Client: The target is the S23 ribosomal protein from Bacteroidota: MRDFKKYDIWQLRHSFTLEIYKITSLFPKEELYGLTSQIRRACSSIPTNISEGCGRNSDKEFNQFLNIALGSANETEYLLILAKDLQYLNNEIAEKQIEKINSIKSKIYKLKQVLV

The starting antibody Fv is: VH: EVQLVESGGGLVQPGGSLRLSCAASGFTLNGFYMNWVRQAPGKGLEWVGEIVKADDVITTHYAESVKGRFTISRDDSKNSLYLQMNSLKTEDTAVYYCARPYVGGDRRESPSDREAPWGQGTTVTVSS VL: DIVMTQTPLSLSVTPGQPASISCKSSQSLQPSDGRNSLNWVLQKPGQSPQRLIYEASNRDSGVPDRFSGSGSGTDFTLKISRVEAEDVGVYYCMQDYRLNTFGQGTKLEIK

Structure prediction before any mutation:
């Protein structure tokens, strides 16, 4: 049951990460090692920490990795808002991606509440 | 002495294929945008496409006129860039250049990193 | 995507006289760090293109100081204070902000 739930969450985060790589490929070229790199690293850290946490024996350790994943999700959300405000993203695309990251955050919060 | 040298041009019939090569020296390809640019006889410069590898991710983009027919690739062990051209049309007749644009914001800002070399060009002729 | 428009498309200049070429982009070429992603490229007869100016106003190494670039955002200018015979060729503006696009080119000839 836990493994199925973790697998589903990981797949959702991975799909979102692939979308972020696609939309950031059209950012200004001077951002390649700036905002483009920052968003991509923050976004890919979410599934990485969920996977790392799944390898831990205790719910307490798993919960700590979920906290790290939430931190990365918050960073991703901020950087998407910044990209929107810099006009690197169309407003509709940016708002869609922000909705997706908020859904991801909600799912992580719910998983954390089951762990104590 | 950053240099780019194109090769592989020639005469080919419409619908044919050709692969161009661009050998780079004086720098490694990783982290640099690389372009293919072409110039039809008597015409201006036309961007064909780009490739960049950063954070182990390769990204390519193409001009609409060649999308689906041309593919840019690279071989890091040979420090070389390639343009695979399929389904060639007479409109593809041109001199093909590889080029490295300078892009500000790159943390590698040595004097050679600010260079923007162009190759000498290789000629592709598509005719019956 | 970003359209680059050059004017004039042709110049005929008496040696020693100034020349000026305008380039307009359909979108701002200025990313968050304030650099303008606009280049000027010269193709002399029978030669490969060579960059003259990068980031709108920076001369490349070995480019004479009679060449100057200016402008920001969407409006850019290349000036040659005194045209010499070796300056003949086609001048392109090129943006590298998002993908790459070239202006149509401006052919400089000597009268």
């Amino acid at each position: 049951m836990r493994d199925f739930k973790k697998y589903d969450i990981w797949q959702l985060r991975h799909s979102f990460t692939l979308e972020i790589y696609k939309i950031t490929s059209l950012f200004p070229k001077e951002e390649l090692y700036g905002l483009t790199s920052q968003i991509r690293r923050a976004c890919s850290s979410i599934p990485t920490n969920i996977s790392e946490g799944c390898g831990r024996n205790s719910d307490k350790e798993f919960n700590q990795f979920l906290n790290i994943a939430l931190g990365s999700a918050n960073e991703t959300e901020y950087l998407l808002i910044l990209a929107k405000d810099l006009q690197y993203l169309n407003n509709e695309i940016a708002e869609k991606q922000i909705e997706k990251i908020n859904s991801i955050k909600s799912k992580i919060y719910k998983l954390k509440q089951v762990l104590v | 002495e950053v240099q780019l040298v194109e090769s592989g041009g020639g005469l080919v019939q419409p619908g044919g294929s050709l692969r161009l090569s661009c050998a780079a020296s004086g720098f490694t390809l990783n982290g640099f945008y690389m372009n293919w640019v072409r110039q039809a006889p008597g015409k201006g410069l036309e961007w064909v496409g780009e490739i960049v590898k950063a954070d182990d991710v390769i990204t390519t983009h193409y001009a609409e006129s060649v999308k689906g027919r041309f593919t840019i690739s690279r071989d890091d062990s040979k420090n070389s860039l390639y343009l695979q051209m399929n389904s060639l049309k007479t409109e593809d007749t041109a001199v093909y250049y590889c080029a490295r644009p300078y892009v500000g914001g790159d943390r590698r800002e040595s004097p050679s990193d600010r260079e923007a070399p162009w190759g000498q060009g290789t000629t592709v002729t598509v005719s019956s | 995507d970003i359209v680059m428009t050059q004017t004039p498309l042709s110049l005929s200049v008496t040696p020693g006289q100034p020349a000026s070429i305008s380039c307009k982009s359909s979108q701002s070429l200025q990313p968050s760090d304030g650099r303008n992603s606009l280049n000027w490229v010269l193709q002399k007869p029978g030669q490969s293109p060579q960059r003259l100016i990068y980031e709108a106003s920076n001369r490349d190494s070995g480019v004479p100081d009679r060449f100057s670039g200016s402008g920001s955002g969407t409006d850019f200018t290349l000036k040659i204070s005194r045209v010499e015979a070796e300056d003949v060729g086609v001048y392109y503006c090129m943006q590298d902000y998002r993908l790459n696009t070239f202006g149509q080119g401006t052919k400089l000839e000597i009268k």

Consultant: All structures and binding outcomes here are computed predictions, not measurements.

Client: I number each chain sequentially, marking antibody residues H: or L: and leaving target residues unprefixed. The first mutant combines H:Tyr33Gly and H:Thr59Arg. The tyrosine rests against Lys29 and Leu32, while the threonine grazes Ser25 and Arg40. Is binding increased, decreased or unchanged?

Consultant: Greatly decreased, in the prediction. No reliable pose emerges, so the new contacts are unknown. Removing the ring may leave a gap, and the arginine may repel Arg40.

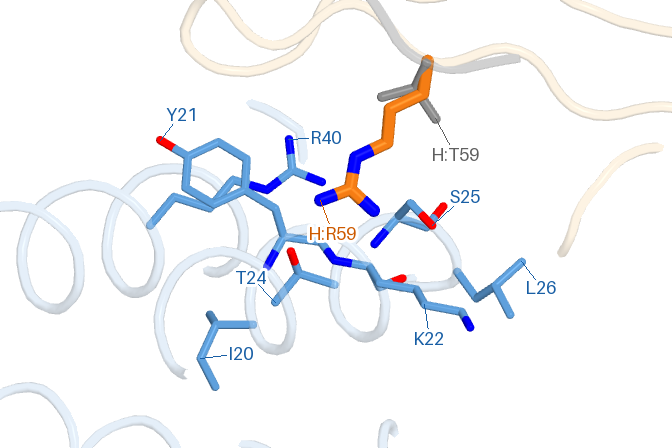
H:Thr59Arg is overlaid on the parent pose near Ser25 and Arg40, with the old side chain gray, the new one orange and target residues blue. Dashes in these pictures mark polar contacts in a single prediction; the description keeps to bonds found in a majority of the models.

Client: Next come H:Tyr33Phe and H:Glu50Ser, changing that same tyrosine and the CDR-H2 glutamate that forms a salt bridge with Lys29. Does this mutant hold the target more tightly?

Consultant: Seemingly not; its predicted grip loosens sharply, and it cannot be placed with confidence. Phenylalanine keeps the ring, so I suspect the lost charge pair, though the missing hydroxyl could also matter.

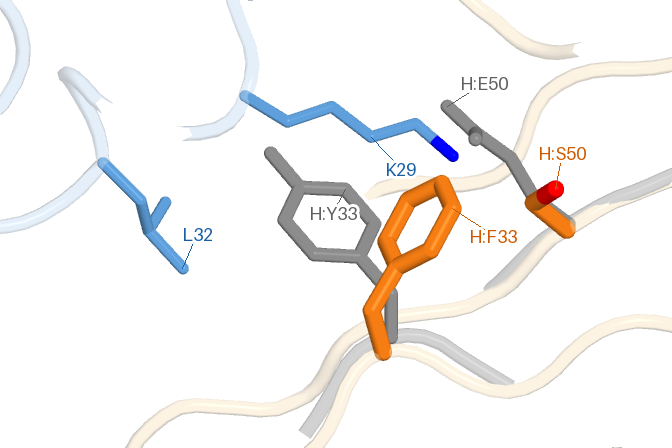
H:Tyr33Phe and H:Glu50Ser are overlaid on the parent pose beside Lys29 and Leu32.

Client: Do H:Tyr33Gln and H:Glu50Gln, at the same two neighbours of Lys29, impair binding?

Consultant: Yes, modelled binding is badly impaired, again without a dependable pose. Glutamine can form hydrogen bonds, but offers neither an aromatic face nor a negative charge. Lys29 probably needs at least one of those.

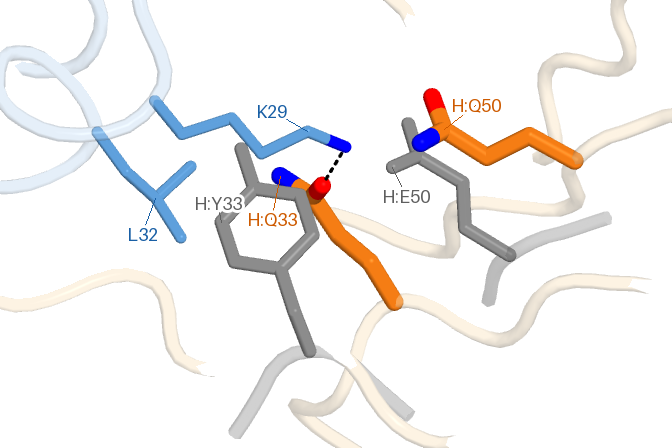
H:Tyr33Gln and H:Glu50Gln appear with Lys29 and Leu32.

Client: Now H:Glu50Ser, at the Lys29 salt bridge, comes with L:Arg98Leu. That CDR-L3 arginine lies against Leu26 and hydrogen-bonds to the backbones of Leu26 and Tyr88. Does stronger binding result?

Consultant: No, computed binding weakens greatly, and no trustworthy pose is available. Keeping H:Tyr33 is evidently not enough. Both edits remove charged groups that may anchor the antibody, so neither can take the blame alone.

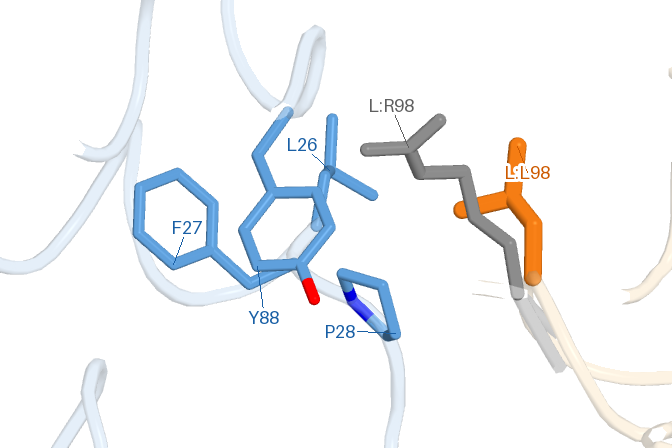
L:Arg98Leu is overlaid on the parent pose near Leu26, Pro28 and Tyr88.

Client: L:Ser32Arg replaces a CDR-L1 serine that hydrogen-bonds to Glu31 and Tyr88 and touches Leu86. Does it cost us anything?

Consultant: No, it gains predicted binding and becomes the parent sequence. The arginine forms a salt bridge with Glu31, lies along Glu31 and Leu86, and keeps a backbone hydrogen bond to Tyr88. The new charge pair probably outweighs the loss of serine's hydroxyl.

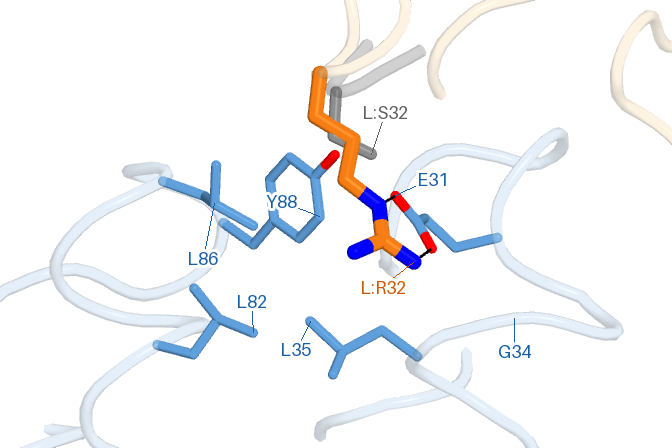
L:Ser32Arg is shown among Glu31, Leu86 and Tyr88.

Client: Would H:Asp55Glu with L:Pro31Thr help or hurt? The CDR-H2 aspartate hydrogen-bonds to Ser37, and the CDR-L1 proline sits against Glu30.

Consultant: They are predicted to help, and both join the parent sequence. Each new residue keeps its predecessor's contact, while L:Arg32 loses its backbone bond to Tyr88, so the contacts don't explain the gain. Longer reach from glutamate or a more flexible light-chain loop might contribute.

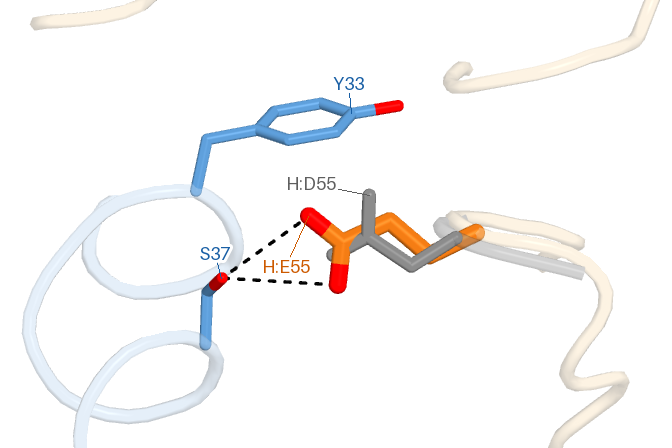
H:Asp55Glu appears beside the target's Tyr33 and Ser37.

Client: H:Pro111Glu changes a CDR-H3 residue with no lasting target contact. How would you classify its effect?

Consultant: Expected binding is essentially unchanged, and the parent sequence stays. The glutamate finds no steady partner either, presumably because it lies too far from the target.

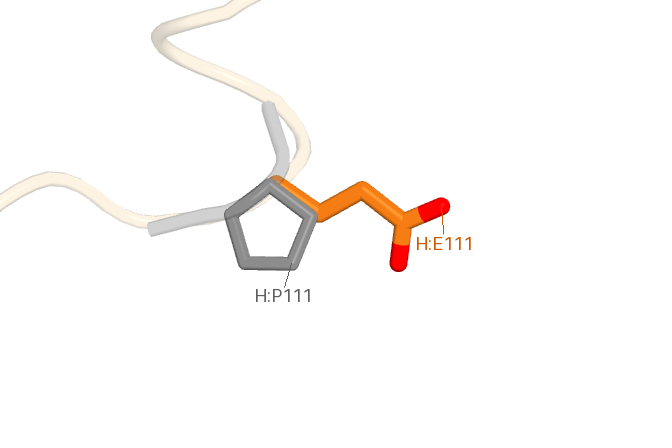
H:Pro111Glu is shown with no target residue close enough to draw.

Client: In CDR-L3, L:Asp96Asn changes a residue that only brushes Lys29, and L:Asn100Thr changes one that hydrogen-bonds to it. Does this mutant hold on more tightly?

Consultant: Seemingly yes, by the prediction, and both edits are carried forward. The new residues each just skim Lys29, so that hydrogen bond is gone, but H:Gly104 gains a backbone bond to Glu30. The benefit may be indirect, through the loops settling differently, and cannot be assigned to either edit.

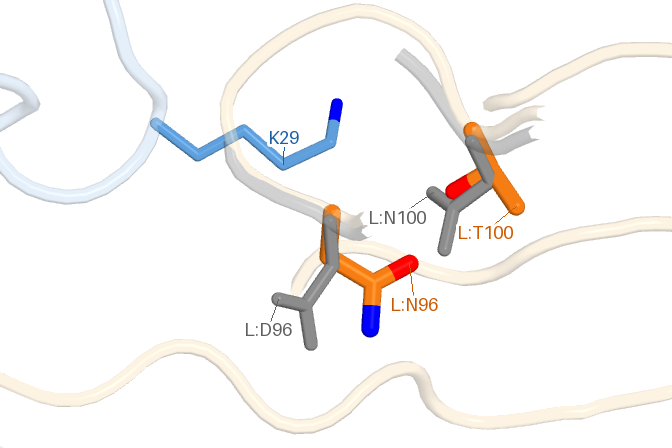
L:Asp96Asn and L:Asn100Thr are drawn with Lys29.

Client: Do H:Gly104Pro and L:Arg98Leu impair binding? The glycine makes that bond to Glu30. The arginine now rests on Pro28 and bonds to the backbones of Leu26, Gln87 and Tyr88.

Consultant: Yes, predicted binding is severely impaired. Leucine touches Leu26 but cannot make those hydrogen bonds, and proline, which lacks a backbone NH, hardly reaches Glu30. Glu30 also loses its contact with H:Val103 and its salt bridge with L:Arg35. It gains a backbone bond from L:Arg32 and escapes the like charge of L:Glu55, but apparently that is too little compensation.

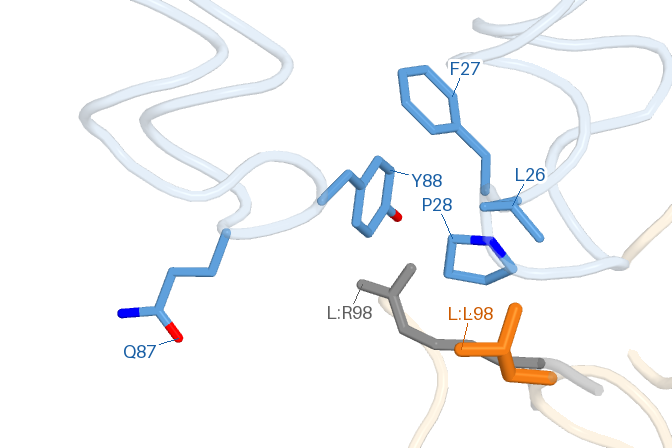
L:Arg98Leu appears with Leu26, Pro28, Gln87 and Tyr88.

Client: L:Arg98Lys keeps the charge of that backbone-binding arginine, and H:Thr59Tyr enlarges a residue that grazes Ser25 and Arg40. Do they bring stronger binding than the parent sequence?

Consultant: No, modelled binding weakens greatly. The tyrosine leans on Arg40 and hydrogen-bonds to it, but the lysine trades arginine's contacts for a backbone bond to Lys29. H:Val57 also leaves Tyr21, and H:His61 loses its bond to Ser25. This suggests that arginine's branched, hydrogen-donating tip matters beyond its charge, although the bulky tyrosine could be shifting the interface.

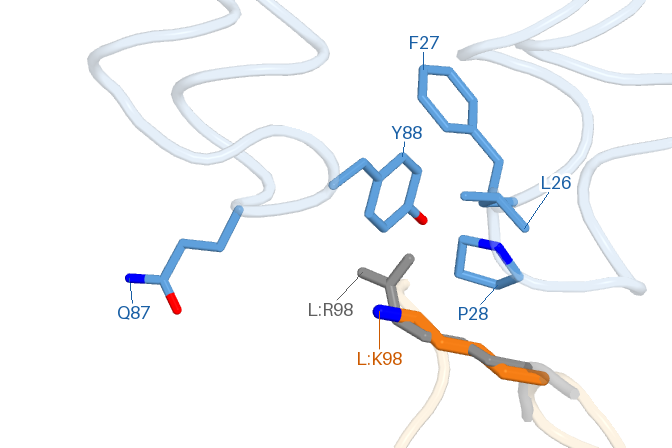
L:Arg98Lys is shown near Leu26, Pro28, Gln87 and Tyr88.

Client: Is there a cost to H:Lys53Asn with L:Asp33Gly? The lysine scarcely meets the target's Tyr33, and the aspartate sits near the similarly charged Glu30.

Consultant: No cost; predicted binding holds about level, and the parent sequence stays. Neither new residue keeps steady contact with the target. Any relief from repulsion may be offset by H:Gly104 losing its bond to Glu30.

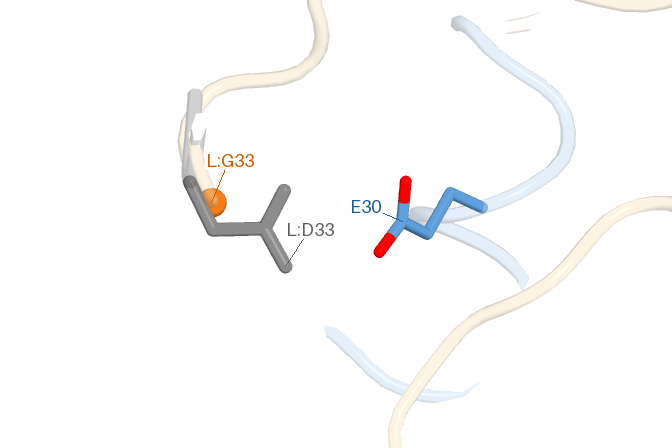
L:Asp33Gly is drawn with Glu30.

Client: Would L:Thr31Leu with L:Arg32Tyr help or hurt? The threonine touches Glu30, while the arginine pairs with Glu31 and lies against Leu86.

Consultant: Hurt, according to the prediction. Leucine still touches Glu30, but tyrosine only brushes Glu31 and Tyr88. The lost salt bridge is the likeliest cause, consistent with the earlier gain from arginine alone, though leucine may share the blame.

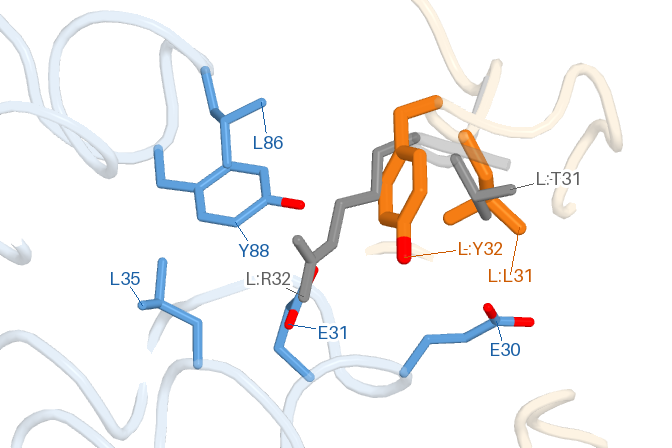
L:Thr31Leu and L:Arg32Tyr appear with Glu30, Glu31, Leu86 and Tyr88.

Client: H:Pro101Val replaces a CDR-H3 proline that makes no persistent target contact. Is binding increased, decreased or unchanged?

Consultant: About unchanged, as computed, so the edit is not kept. Valine settles against Lys29, while Glu30 loses both its bond with H:Gly104 and its unfavorable closeness to L:Glu55. These changes may simply cancel.

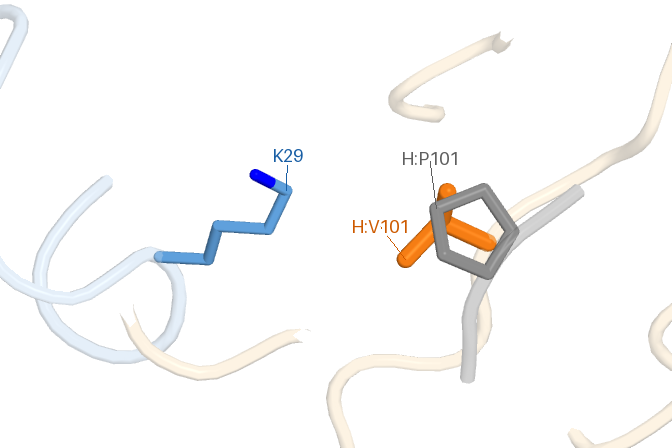
H:Pro101Val is shown beside Lys29.

Client: H:Val52Thr alters a CDR-H2 valine in glancing contact with Leu32. Does this mutant grip more tightly?

Consultant: Seemingly not; its modelled grip loosens drastically. Threonine touches Leu32 just as lightly, and Glu30 again parts from H:Gly104 and L:Glu55. The previous mutant tolerates those same losses, so the contacts don't account for this drop. Perhaps a hydroxyl is unwelcome where valine's methyl group supports the loop.

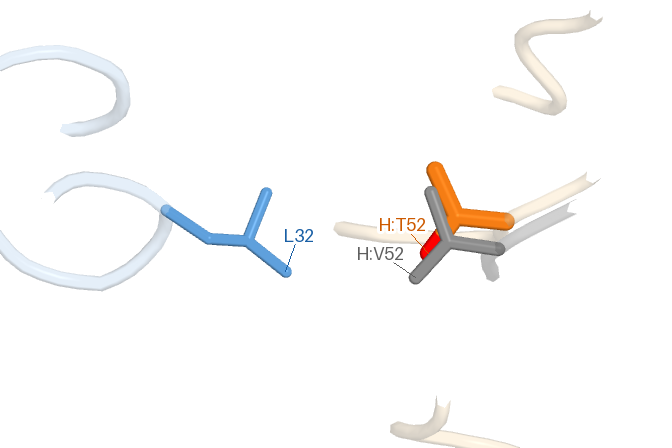
H:Val52Thr is drawn next to Leu32.

Client: Do H:Val57Trp and L:Tyr97Phe impair binding? The CDR-H2 valine meets Tyr21. The CDR-L3 tyrosine lies against Pro28 and shares a backbone-to-backbone hydrogen bond with Lys29.

Consultant: Yes, binding is predicted to suffer. Yet phenylalanine keeps both contacts, and tryptophan still meets Tyr21 and adds a hydrogen bond to it. The contacts give no clear reason; tryptophan's bulk or the missing tyrosine hydroxyl might be responsible.

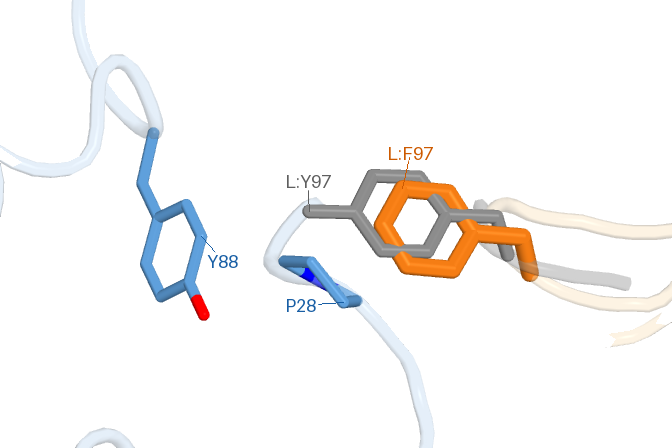
L:Tyr97Phe appears with Pro28 and Tyr88.

Client: H:Val57Thr and L:Tyr97Asn put small polar residues at those same positions, beside Tyr21 and Pro28. Do they strengthen binding?

Consultant: No, expected binding weakens. Both keep their contacts, including the backbone bond with Lys29, but neighbouring L:Arg98 loses its bond to Gln87. The aromatic ring may help position that arginine, or threonine may suit Tyr21 less well than valine.

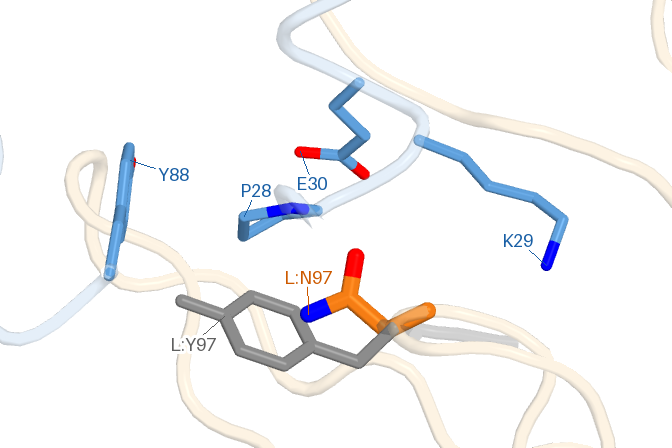
L:Tyr97Asn is shown with Pro28, Lys29, Glu30 and Tyr88.

Client: Which design comes out best overall?

Consultant: The one carrying H:Asp55Glu, L:Pro31Thr, L:Ser32Arg, L:Asp96Asn and L:Asn100Thr. It is predicted to bind far better than the starting design, with moderate confidence in its interface. Its sequence is: VH: EVQLVESGGGLVQPGGSLRLSCAASGFTLNGFYMNWVRQAPGKGLEWVGEIVKAEDVITTHYAESVKGRFTISRDDSKNSLYLQMNSLKTEDTAVYYCARPYVGGDRRESPSDREAPWGQGTTVTVSS VL: DIVMTQTPLSLSVTPGQPASISCKSSQSLQTRDGRNSLNWVLQKPGQSPQRLIYEASNRDSGVPDRFSGSGSGTDFTLKISRVEAEDVGVYYCMQNYRLTTFGQGTKLEIK

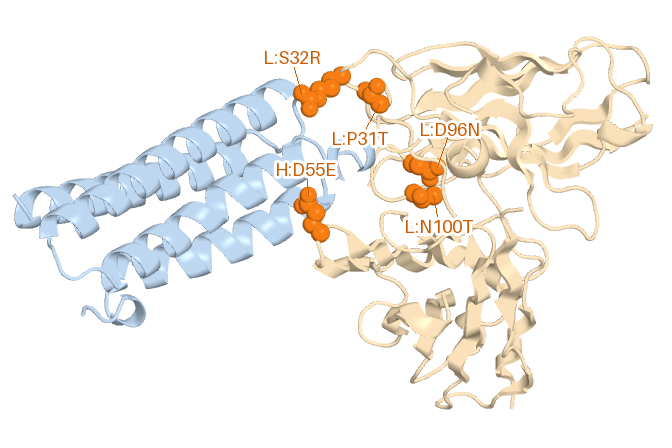
The final complex shows the target in pale blue and the antibody in pale orange, with side chains that differ from the start as orange spheres.

Client: What does this target want from a binder?

Consultant: The predictions favor complementary charges along Lys29, Glu30 and Glu31, supplied by H:Glu50, L:Arg35 and L:Arg32 respectively. Only L:Arg32 has a single-edit mutant behind it. They also favor L:Arg98 for bonding to the target's backbone, and in the final model H:Glu55 reaches both Ser37 and Arg41.

Around these polar contacts, they favor aromatic rings at H:Tyr33, against Lys29 and Leu32, and at L:Tyr97, against Pro28, with compact nonpolar side chains at H:Val52 and H:Val57. The clearest thing to avoid is threonine in place of H:Val52, despite its faint contact. Paired edits also caution against replacing H:Tyr33, H:Glu50, H:Val57, L:Arg32, L:Tyr97 or L:Arg98, or swapping H:Gly104 for proline, although they leave each position's share uncertain.